# Redesigning a three-helix minibinder against a RidA family protein, one mutant at a time

The target here is a bacterial RidA family protein, and the binder is a 65-residue minibinder made of three helices. Nothing below comes from a lab bench: the structures are computed, and each effect is called from how a structure prediction model rates the interface.

Target sequence: MKVLPYSPYILKGNILFISGQLGINENNEIVSDDATEQFKQALKNLNNILLSTGFSKEDIVKTTIFITDESYFSQINEEFSKFFDNHKPTRTTIIVKALPKSAKVEIEAIAIK

Starting design: SEEDKEELSDNINQLMFLYHLIEQGGDSEIAKKQLDKLKKGYDKFDNPKYKELYDEVVKLYEEKQ

Predicted structure:
Amino acid sequence: MKVLPYSPYILKGNILFISGQLGINENNEIVSDDATEQFKQALKNLNNILLSTGFSKEDIVKTTIFITDESYFSQINEEFSKFFDNHKPTRTTIIVKALPKSAKVEIEAIAIK
Amino acid sequence: SEEDKEELSDNINQLMFLYHLIEQGGDSEIAKKQLDKLKKGYDKFDNPKYKELYDEVVKLYEEKQ
């Protein structure tokens, strides 16, 4: 596996710190030029971390979402709501000039059991 | 099918994240439970990349015991 200078997540006691997830597949490729499709994949990547560590979506207490254009906001909200269902974690949304790999969206999270 | 490709992709990602959990000394019971769950994909997907990754995760798990 490729060694990166940072961890995809760190589990410290009962706190899971999740690095920013981009809309990339298992080959580290952006899955679509569409921001909504990128966000759906980023949420899948986030969920795969939760599943691998024994956490659930309901354990997420904090999220931070980075987008490169305000026009993505409505669809991001829709997909966020679908993903978390009845759970409503805290959230900061920031509009940034650019993201790694020319991504349009990124999400990081903190989960606590 | 598209659903099958997505399931394979998700399971590969879960194996990669599980490798990280084991590498950092994560809970052995959690790791074992996830390995048992992901073992089903070994035959289900019949995929060389999946098998290789699964075997690597098992090897690391056993080394950490």

In the starting model, helix 1 of the binder does most of the work. It lies against a target surface built from a helix (Gln41 to Thr53), a strand (Tyr9 to Leu11) and nearby loops. Near its beginning, the binder's Glu6 and Asp10 form salt bridges with the target's Lys44. In the middle, Gln14 hydrogen-bonds to Asn48 and Phe17 packs among Pro8, Tyr9, Asn48 and Ile49. Further along, His20 and Leu21 meet the strand. Helix 2 adds light packing from Ile30 and Gln34, and helix 3 adds a hydrogen bond from Lys49 to Asn27.

Each mutant below is built on the best design so far, which I call the baseline. A substitution is kept only if the mutant is predicted to beat it.

## 1. D10E and Q14H

The binder bearing D10E and Q14H is predicted to stick to the target far worse than the baseline, so neither is kept. Both residues sit on helix 1. Asp10 has a salt bridge with the target's Lys44 and a hydrogen bond to Asn48; Gln14 hydrogen-bonds to Asn48 and packs on Leu51. The mutant has no reliable predicted placement, so its new contacts can't be read. Glutamate keeps the charge but is longer, which may not suit this spot, though the pair can't be separated.

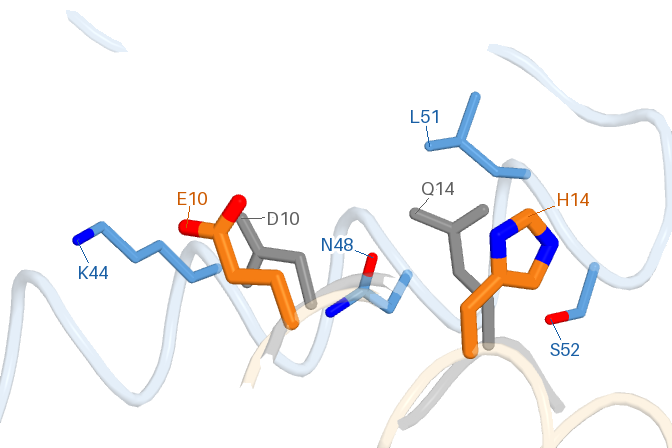
D10E and Q14H on the binder, with the target's Lys44, Asn48, Leu51 and Ser52; old side chains are gray, new ones orange and target residues blue. Here and below, any dashes link polar atoms that lie close in one sampled model; the text follows the consensus of the predictions, so the two can differ.

## 2. Q14N and H20M

Here's what Q14N plus H20M is predicted to do to this binder: it lowers affinity by a large margin, and the baseline stands. Gln14 makes the Asn48 hydrogen bond, while His20, two turns further along helix 1, packs on the target's Ser7, Pro8 and Tyr9 and hydrogen-bonds to Tyr9's backbone. The model loses its grip on the pose. Asparagine is shorter than glutamine, and methionine can't replace histidine's polar contact; either could contribute.

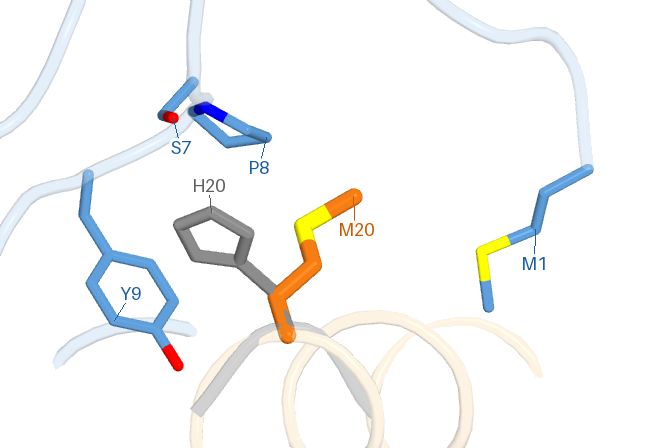
H20M on the binder, with the target's Met1, Ser7, Pro8 and Tyr9.

## 3. F17Y and L53I

F17Y with L53I vs. the baseline: predicted weaker, so the baseline is unchanged. Phe17 is the aromatic residue at the center of helix 1, packed against the target's Pro8, Tyr9, Asn48 and Ile49. Tyr17 keeps all of that packing, along with the backbone hydrogen bond to Tyr9. Leu53, on helix 3, has no steady target contact before or after. The contacts therefore don't explain the drop. Tyrosine's extra hydroxyl in a mostly greasy spot is one possible cost, but L53I could matter too.

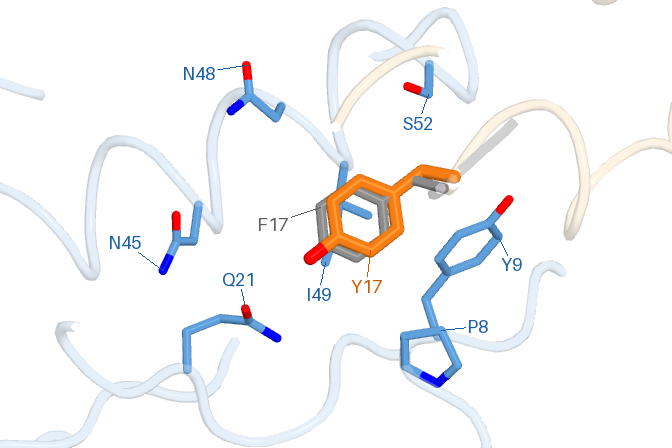
F17Y on the binder, with the target's Pro8, Tyr9, Gln21, Asn45, Asn48, Ile49 and Ser52.

## 4. Q14W and Q34M

The binder bearing Q14W and Q34M is expected to hold the target far less well than the baseline, and both are dropped. On helix 1, Gln14 combines a hydrogen bond to Asn48 with packing on Asn48 and Leu51. On helix 2, Gln34 packs on Ser52. No dependable complex comes out of the prediction for this mutant. Tryptophan is much bulkier than glutamine and probably crowds a position that already fits, but Q34M changes at the same time.

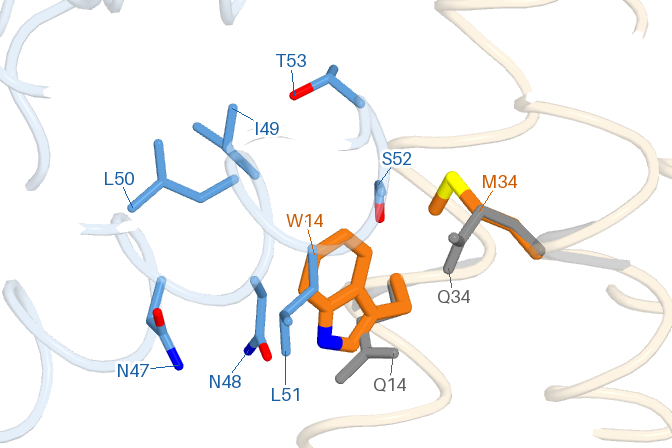
Q14W and Q34M laid onto the earlier design's pose, with the target's Asn47, Asn48, Ile49, Leu50, Leu51, Ser52 and Thr53.

## 5. D10G and Q34S

Here's what D10G plus Q34S does to this binder, as predicted: it lowers affinity sharply, so the baseline stays. Glycine has no side chain, so the salt bridge from Asp10 to the target's Lys44 and the hydrogen bond to Asn48 have nothing to form from. Serine at 34 is also smaller than the glutamine that packs on Ser52. The mutant's pose is too uncertain to inspect. Losing the charge at position 10 is a likely contributor, not a proven one.

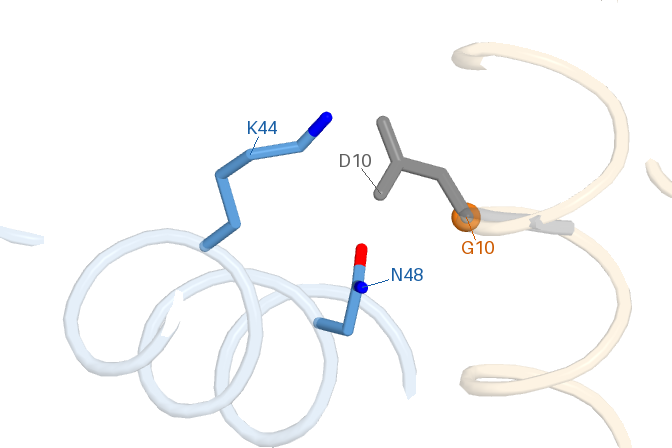
D10G laid onto the earlier design's pose, with the target's Lys44 and Asn48.

## 6. F17W and Q24R

F17W with Q24R vs. the baseline: much weaker by prediction, and not carried forward. Phe17 fills the space between the target's Pro8, Tyr9, Asn48 and Ile49. Gln24, near the end of helix 1, only grazes Tyr9, Ile10 and Leu11. With both changed, the model can't place the binder with confidence. Tryptophan is aromatic too, but larger, and may be too big here. Q24R clouds that reading.

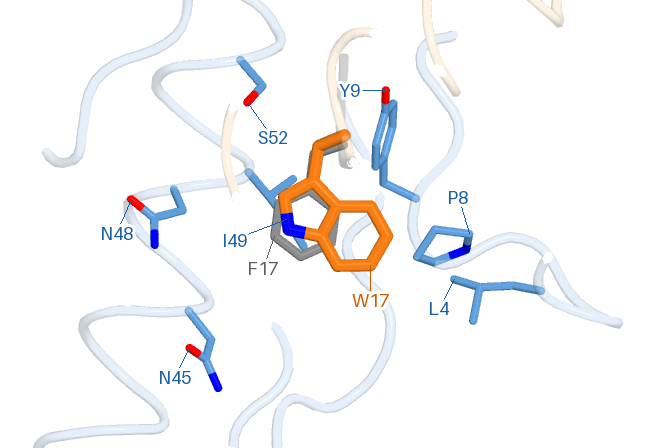
F17W on the binder, with the target's Leu4, Pro8, Tyr9, Asn45, Asn48, Ile49 and Ser52.

## 7. D10W

The binder bearing D10W is predicted to stick to the target far worse than the baseline, which remains in place. This substitution stands alone, so the result belongs to position 10. Asp10 pairs its negative charge with the target's Lys44 and also hydrogen-bonds to and packs on Asn48. Tryptophan is large and uncharged, so it can't form that salt bridge, which probably accounts for much of the loss. No trustworthy pose remains to show what Trp10 touches instead.

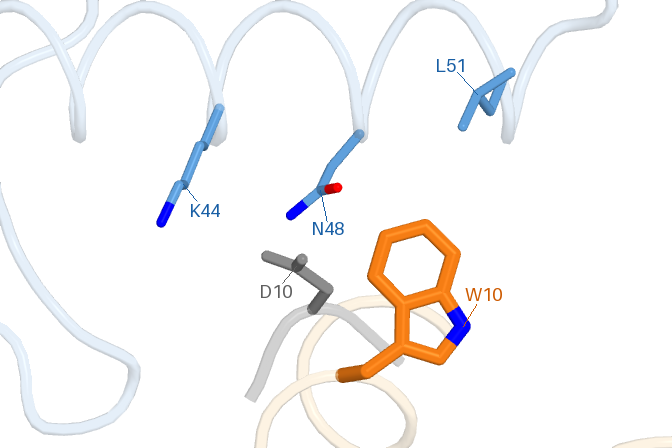
D10W on the binder, with the target's Lys44, Asn48 and Leu51.

## 8. F17A and Q24R

Here's what F17A plus Q24R is predicted to do to this binder: affinity falls a long way, and the baseline holds. Alanine keeps only a stub of the phenylalanine side chain that packs on the target's Pro8, Tyr9, Asn48 and Ile49. The predicted placement becomes unreliable. Lost greasy surface at position 17 is a sensible suspect, but Q24R is present again, so the two effects stay entangled.

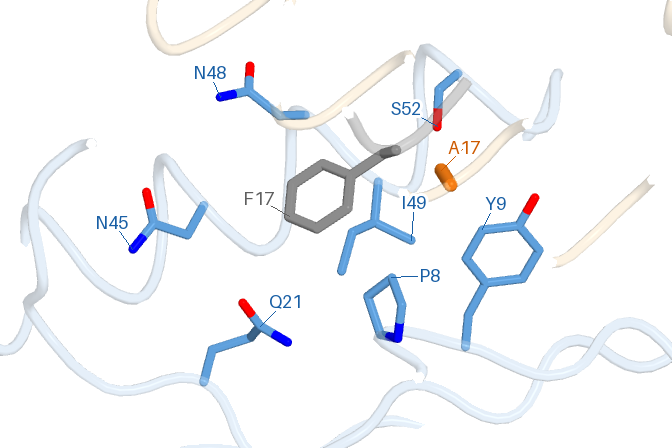
F17A on the binder, with the target's Pro8, Tyr9, Gln21, Asn45, Asn48, Ile49 and Ser52.

## 9. D10W and L18F

D10W with L18F vs. the baseline: far weaker, according to the prediction, so both are discarded. Asp10 is the salt-bridge partner of the target's Lys44. Leu18, also on helix 1, makes only slight contact with Ser52. The pose is again not credible enough to read. D10W is predicted to be badly damaging by itself, and the larger Phe18 evidently doesn't rescue it. What L18F would do alone is unknown.

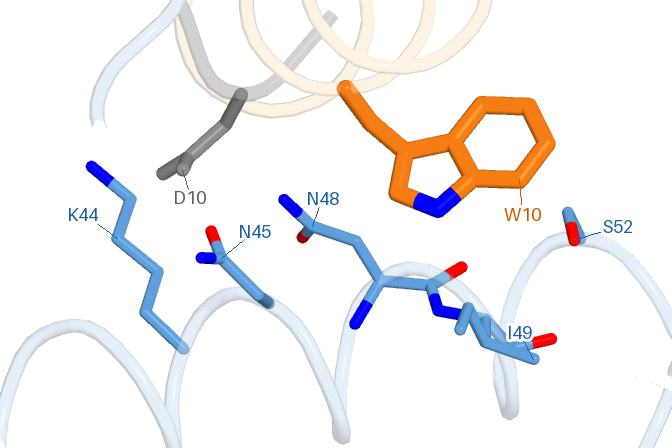
D10W on the binder, with the target's Lys44, Asn45, Asn48, Ile49 and Ser52.

## 10. I12K and H20K

The binder bearing I12K and H20K is modelled as binding far worse than the baseline, and neither is retained. Ile12 packs on the target's Glu26 from helix 1. His20 packs on Ser7, Pro8 and Tyr9 and hydrogen-bonds to Tyr9's backbone. A lysine at 12 might be expected to pair with Glu26, yet the mutant has no firm pose in which to see that. Lysine at 20 replaces an aromatic ring with a flexible charged chain, which may be the costlier swap.

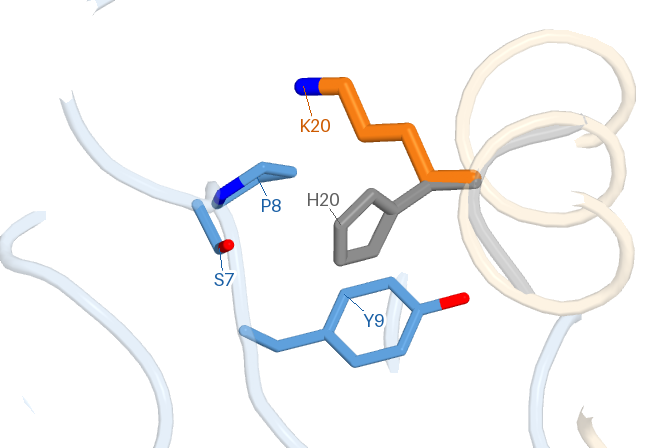
H20K laid onto the earlier design's pose, with the target's Ser7, Pro8 and Tyr9.

## 11. F17S

Here's what F17S does to this binder, in prediction: it lowers affinity plainly, and the baseline is kept. This is a single substitution, so it tests position 17 directly. Phe17 packs on the target's Pro8, Tyr9, Asn48 and Ile49, and its backbone hydrogen-bonds to Tyr9. Serine is small and polar, so it can't fill the same space, the likely reason for the drop. The new contacts can't be trusted, because the pose isn't settled.

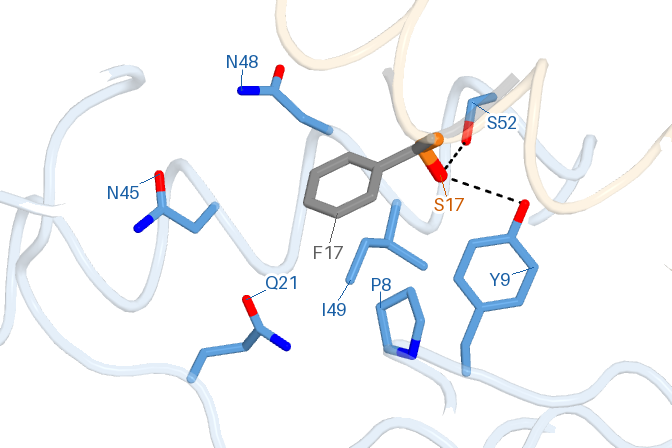
F17S on the binder, with the target's Pro8, Tyr9, Gln21, Asn45, Asn48, Ile49 and Ser52.

## 12. N13F

N13F vs. the baseline: predicted stronger, so Phe13 goes into the new baseline. Position 13 is on helix 1, where Asn13 packs on the target's Glu26 and Asn48. Phe13 keeps both and adds Asn25 and Asn45. The salt bridge between the binder's Glu6 and the target's Lys44 disappears, yet the net call is still favorable. The larger aromatic side chain probably gains more by covering extra surface than the lost salt bridge costs.

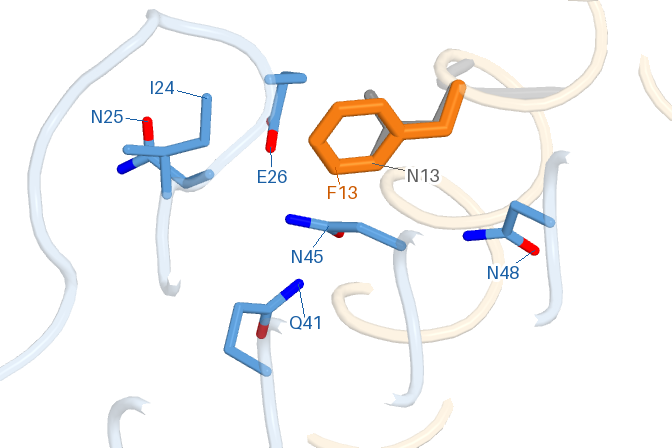
N13F on the binder, with the target's Ile24, Asn25, Glu26, Gln41, Asn45 and Asn48.

## 13. E6S and Q14E

The binder bearing E6S and Q14E is predicted to stick to the target far worse than the baseline, so the Phe13 design stands. Glu6, early in helix 1, now has only marginal contact with the target's Lys44. Gln14 still hydrogen-bonds to Asn48 and packs on Leu51. The model finds no solid placement for the mutant. Glutamate is close to glutamine in size but charged, so the added charge may be what hurts, with E6S as a confounder.

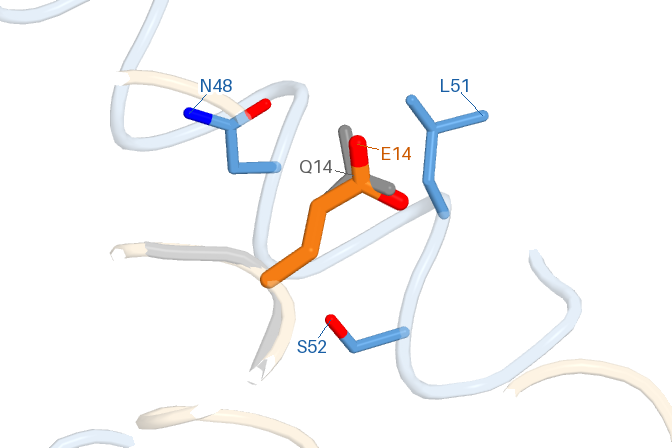
Q14E on the binder, with the target's Asn48, Leu51 and Ser52.

## 14. Q34R and K49R

Here's what Q34R plus K49R is predicted to do to this binder: it raises affinity, and both arginines join the baseline. On helix 2, Gln34 packs on the target's Ser52; Arg34 instead packs on Leu51 and hydrogen-bonds to its backbone. On helix 3, Arg49 keeps Lys49's hydrogen bond to Asn27 and adds one to the backbone of Glu26. The binder's Gln24 also gains a hydrogen bond to Leu11's backbone. Arginine's long, polar side chain plausibly suits both places, but the gain can't be divided between them.

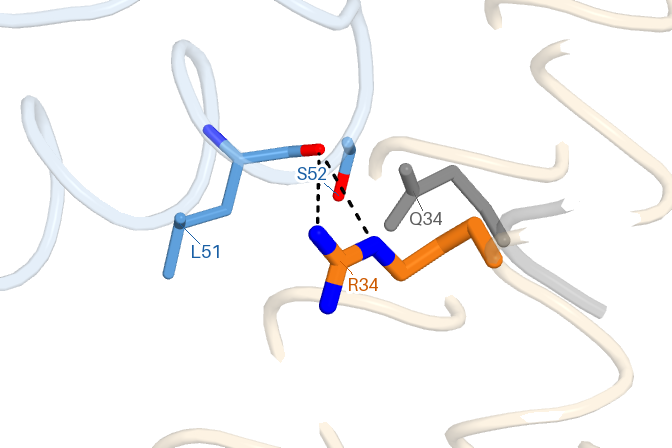
Q34R on the binder, with the target's Leu51 and Ser52.

## 15. F13N and H20Y

F13N with H20Y vs. the baseline: roughly equivalent by prediction, so the baseline isn't replaced. Asn13 gives up Phe13's packing on the target's Asn25 and Asn45. Tyr20 still packs on Pro8 and Tyr9, swaps Ser7 for Met1, and loses His20's hydrogen bond to Tyr9's backbone. Asp10 also stops packing on Asn48. Perhaps Tyr20 makes up for the smaller residue at 13, but the pair doesn't settle that.

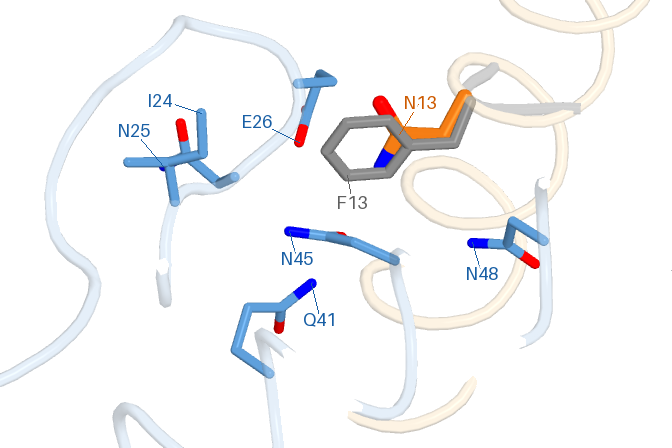
F13N on the binder, with the target's Ile24, Asn25, Glu26, Gln41, Asn45 and Asn48.

## 16. D10E and R49M

The binder bearing D10E and R49M is expected to grip the target far less well than the baseline, and both are rejected. This time the pose is readable. Glu10 packs on the target's Lys44 but loses Asp10's salt bridge and its hydrogen bond to Asn48. The binder's Glu6 picks up a salt bridge with Lys44 instead. On helix 3, Met49 merely brushes Asn27, and both of Arg49's hydrogen bonds are gone, as expected for a nonpolar side chain. The blame is shared.

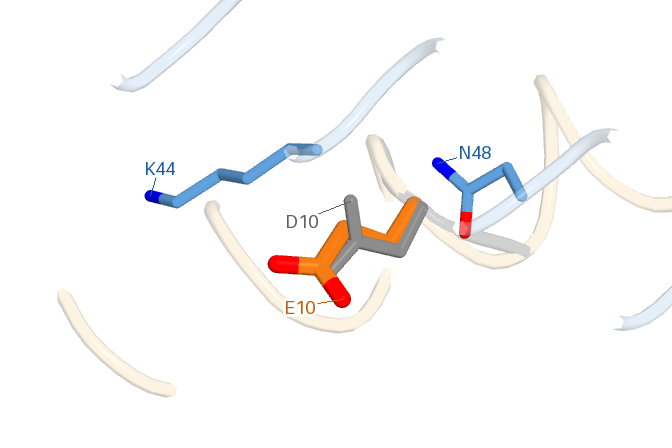
D10E on the binder, with the target's Lys44 and Asn48.

## 17. N11Q and L21F

Here's what N11Q plus L21F does to this binder, by prediction: it raises affinity, and both become part of the baseline. Residue 11, on helix 1, has no steady target contact as either asparagine or glutamine. Leu21, further along the same helix, packs on the target's Thr53. Phe21 keeps that packing and the backbone hydrogen bond to Tyr9, and adds Leu11. Larger greasy surface at 21 is the likelier source of the gain, though N11Q isn't ruled out.

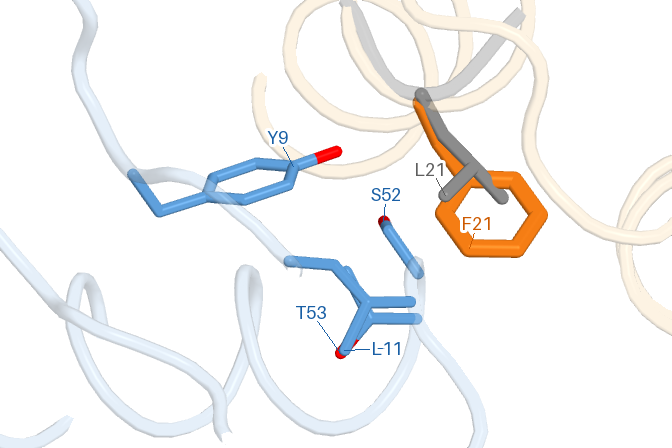
L21F on the binder, with the target's Tyr9, Leu11, Ser52 and Thr53.

## 18. F17I and F21T

F17I with F21T vs. the baseline: far weaker in the prediction, so both phenylalanines stay. Ile17 still packs on the target's Asn48 and Ile49 but loses Pro8, Tyr9 and the backbone hydrogen bond. Thr21 gains hydrogen bonds to Tyr9 and Ser52, yet no longer packs on Leu11 or Thr53. Asp10's salt bridge with Lys44 goes as well. Two aromatic side chains shrink at once, and the new polar contacts apparently don't compensate.

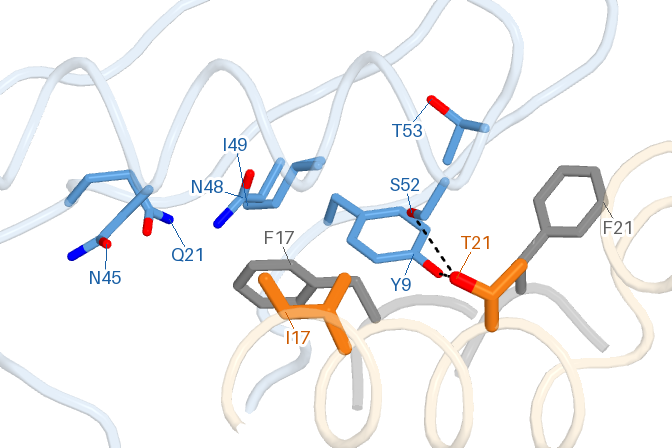
F17I and F21T on the binder, with the target's Tyr9, Gln21, Asn45, Asn48, Ile49, Ser52 and Thr53.

## 19. I30S

The binder bearing I30S is predicted to stick to the target worse than the baseline, so Ile30 remains. Ile30, at the start of helix 2, touches the target's Thr53 and Gly54 only lightly, and Ser30 has no steady contact at all. Arg34 moves its hydrogen bond and packing from Leu51 to Ser52. Since this is a lone substitution, the loss traces to position 30, probably because serine is smaller and more polar.

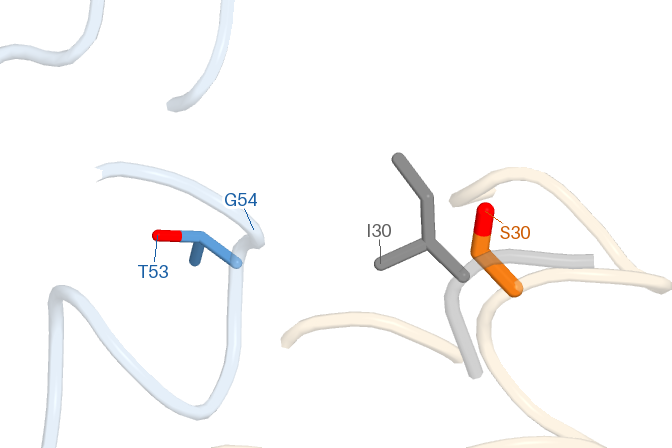
I30S on the binder, with the target's Thr53 and Gly54.

## The best design

The best design overall is the baseline set by mutant 17. It carries N11Q, N13F, L21F, Q34R and K49R, and is predicted to be far better than the start.

Final design: SEEDKEELSDQIFQLMFLYHFIEQGGDSEIAKKRLDKLKKGYDKFDNPRYKELYDEVVKLYEEKQ

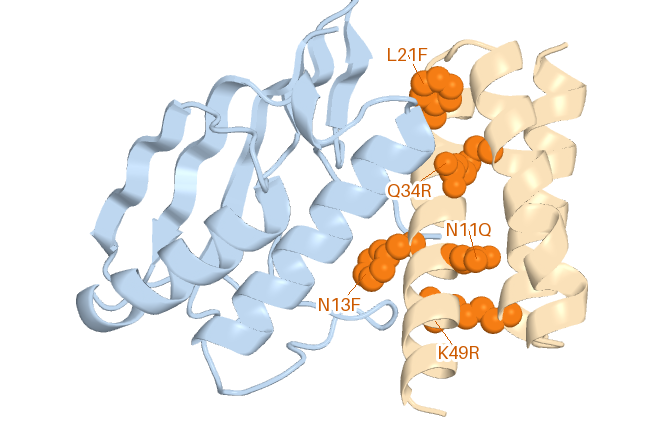
The whole final complex, with the target in pale blue, the binder in pale orange and the side chains that differ from the start as orange spheres.

## What this target wants from a binder

The predictions favor a helix 1 that mixes precise polar contacts with aromatic packing. Position 10 wants aspartate, facing the target's Lys44 and Asn48: tryptophan fails there alone, and glutamate and glycine fail in company. Position 14 favors glutamine, since histidine, asparagine, tryptophan and glutamate all do badly, though never as single changes.

Position 17 wants phenylalanine against Pro8, Tyr9, Asn48 and Ile49. Serine is worse alone, and tyrosine, tryptophan, alanine and isoleucine are worse alongside other substitutions. Phenylalanine also helps at 13, near Asn25 and Asn45, although asparagine there with Tyr20 comes out about even. At 21, phenylalanine reaching Leu11 and Thr53 looks favorable, with N11Q as a caveat. Position 20 seems to accept histidine or tyrosine; methionine and lysine appear only in losing pairs.

On the other helices, arginine at 34 and 49 is favored as a pair, reaching the backbone of Leu51 and Glu26, and a greasy isoleucine at 30 is worth keeping. What to avoid, on these predictions, is removing the charge at 10, shrinking the aromatic at 17, or disturbing glutamine 14. Whether any of these designs truly binds remains untested.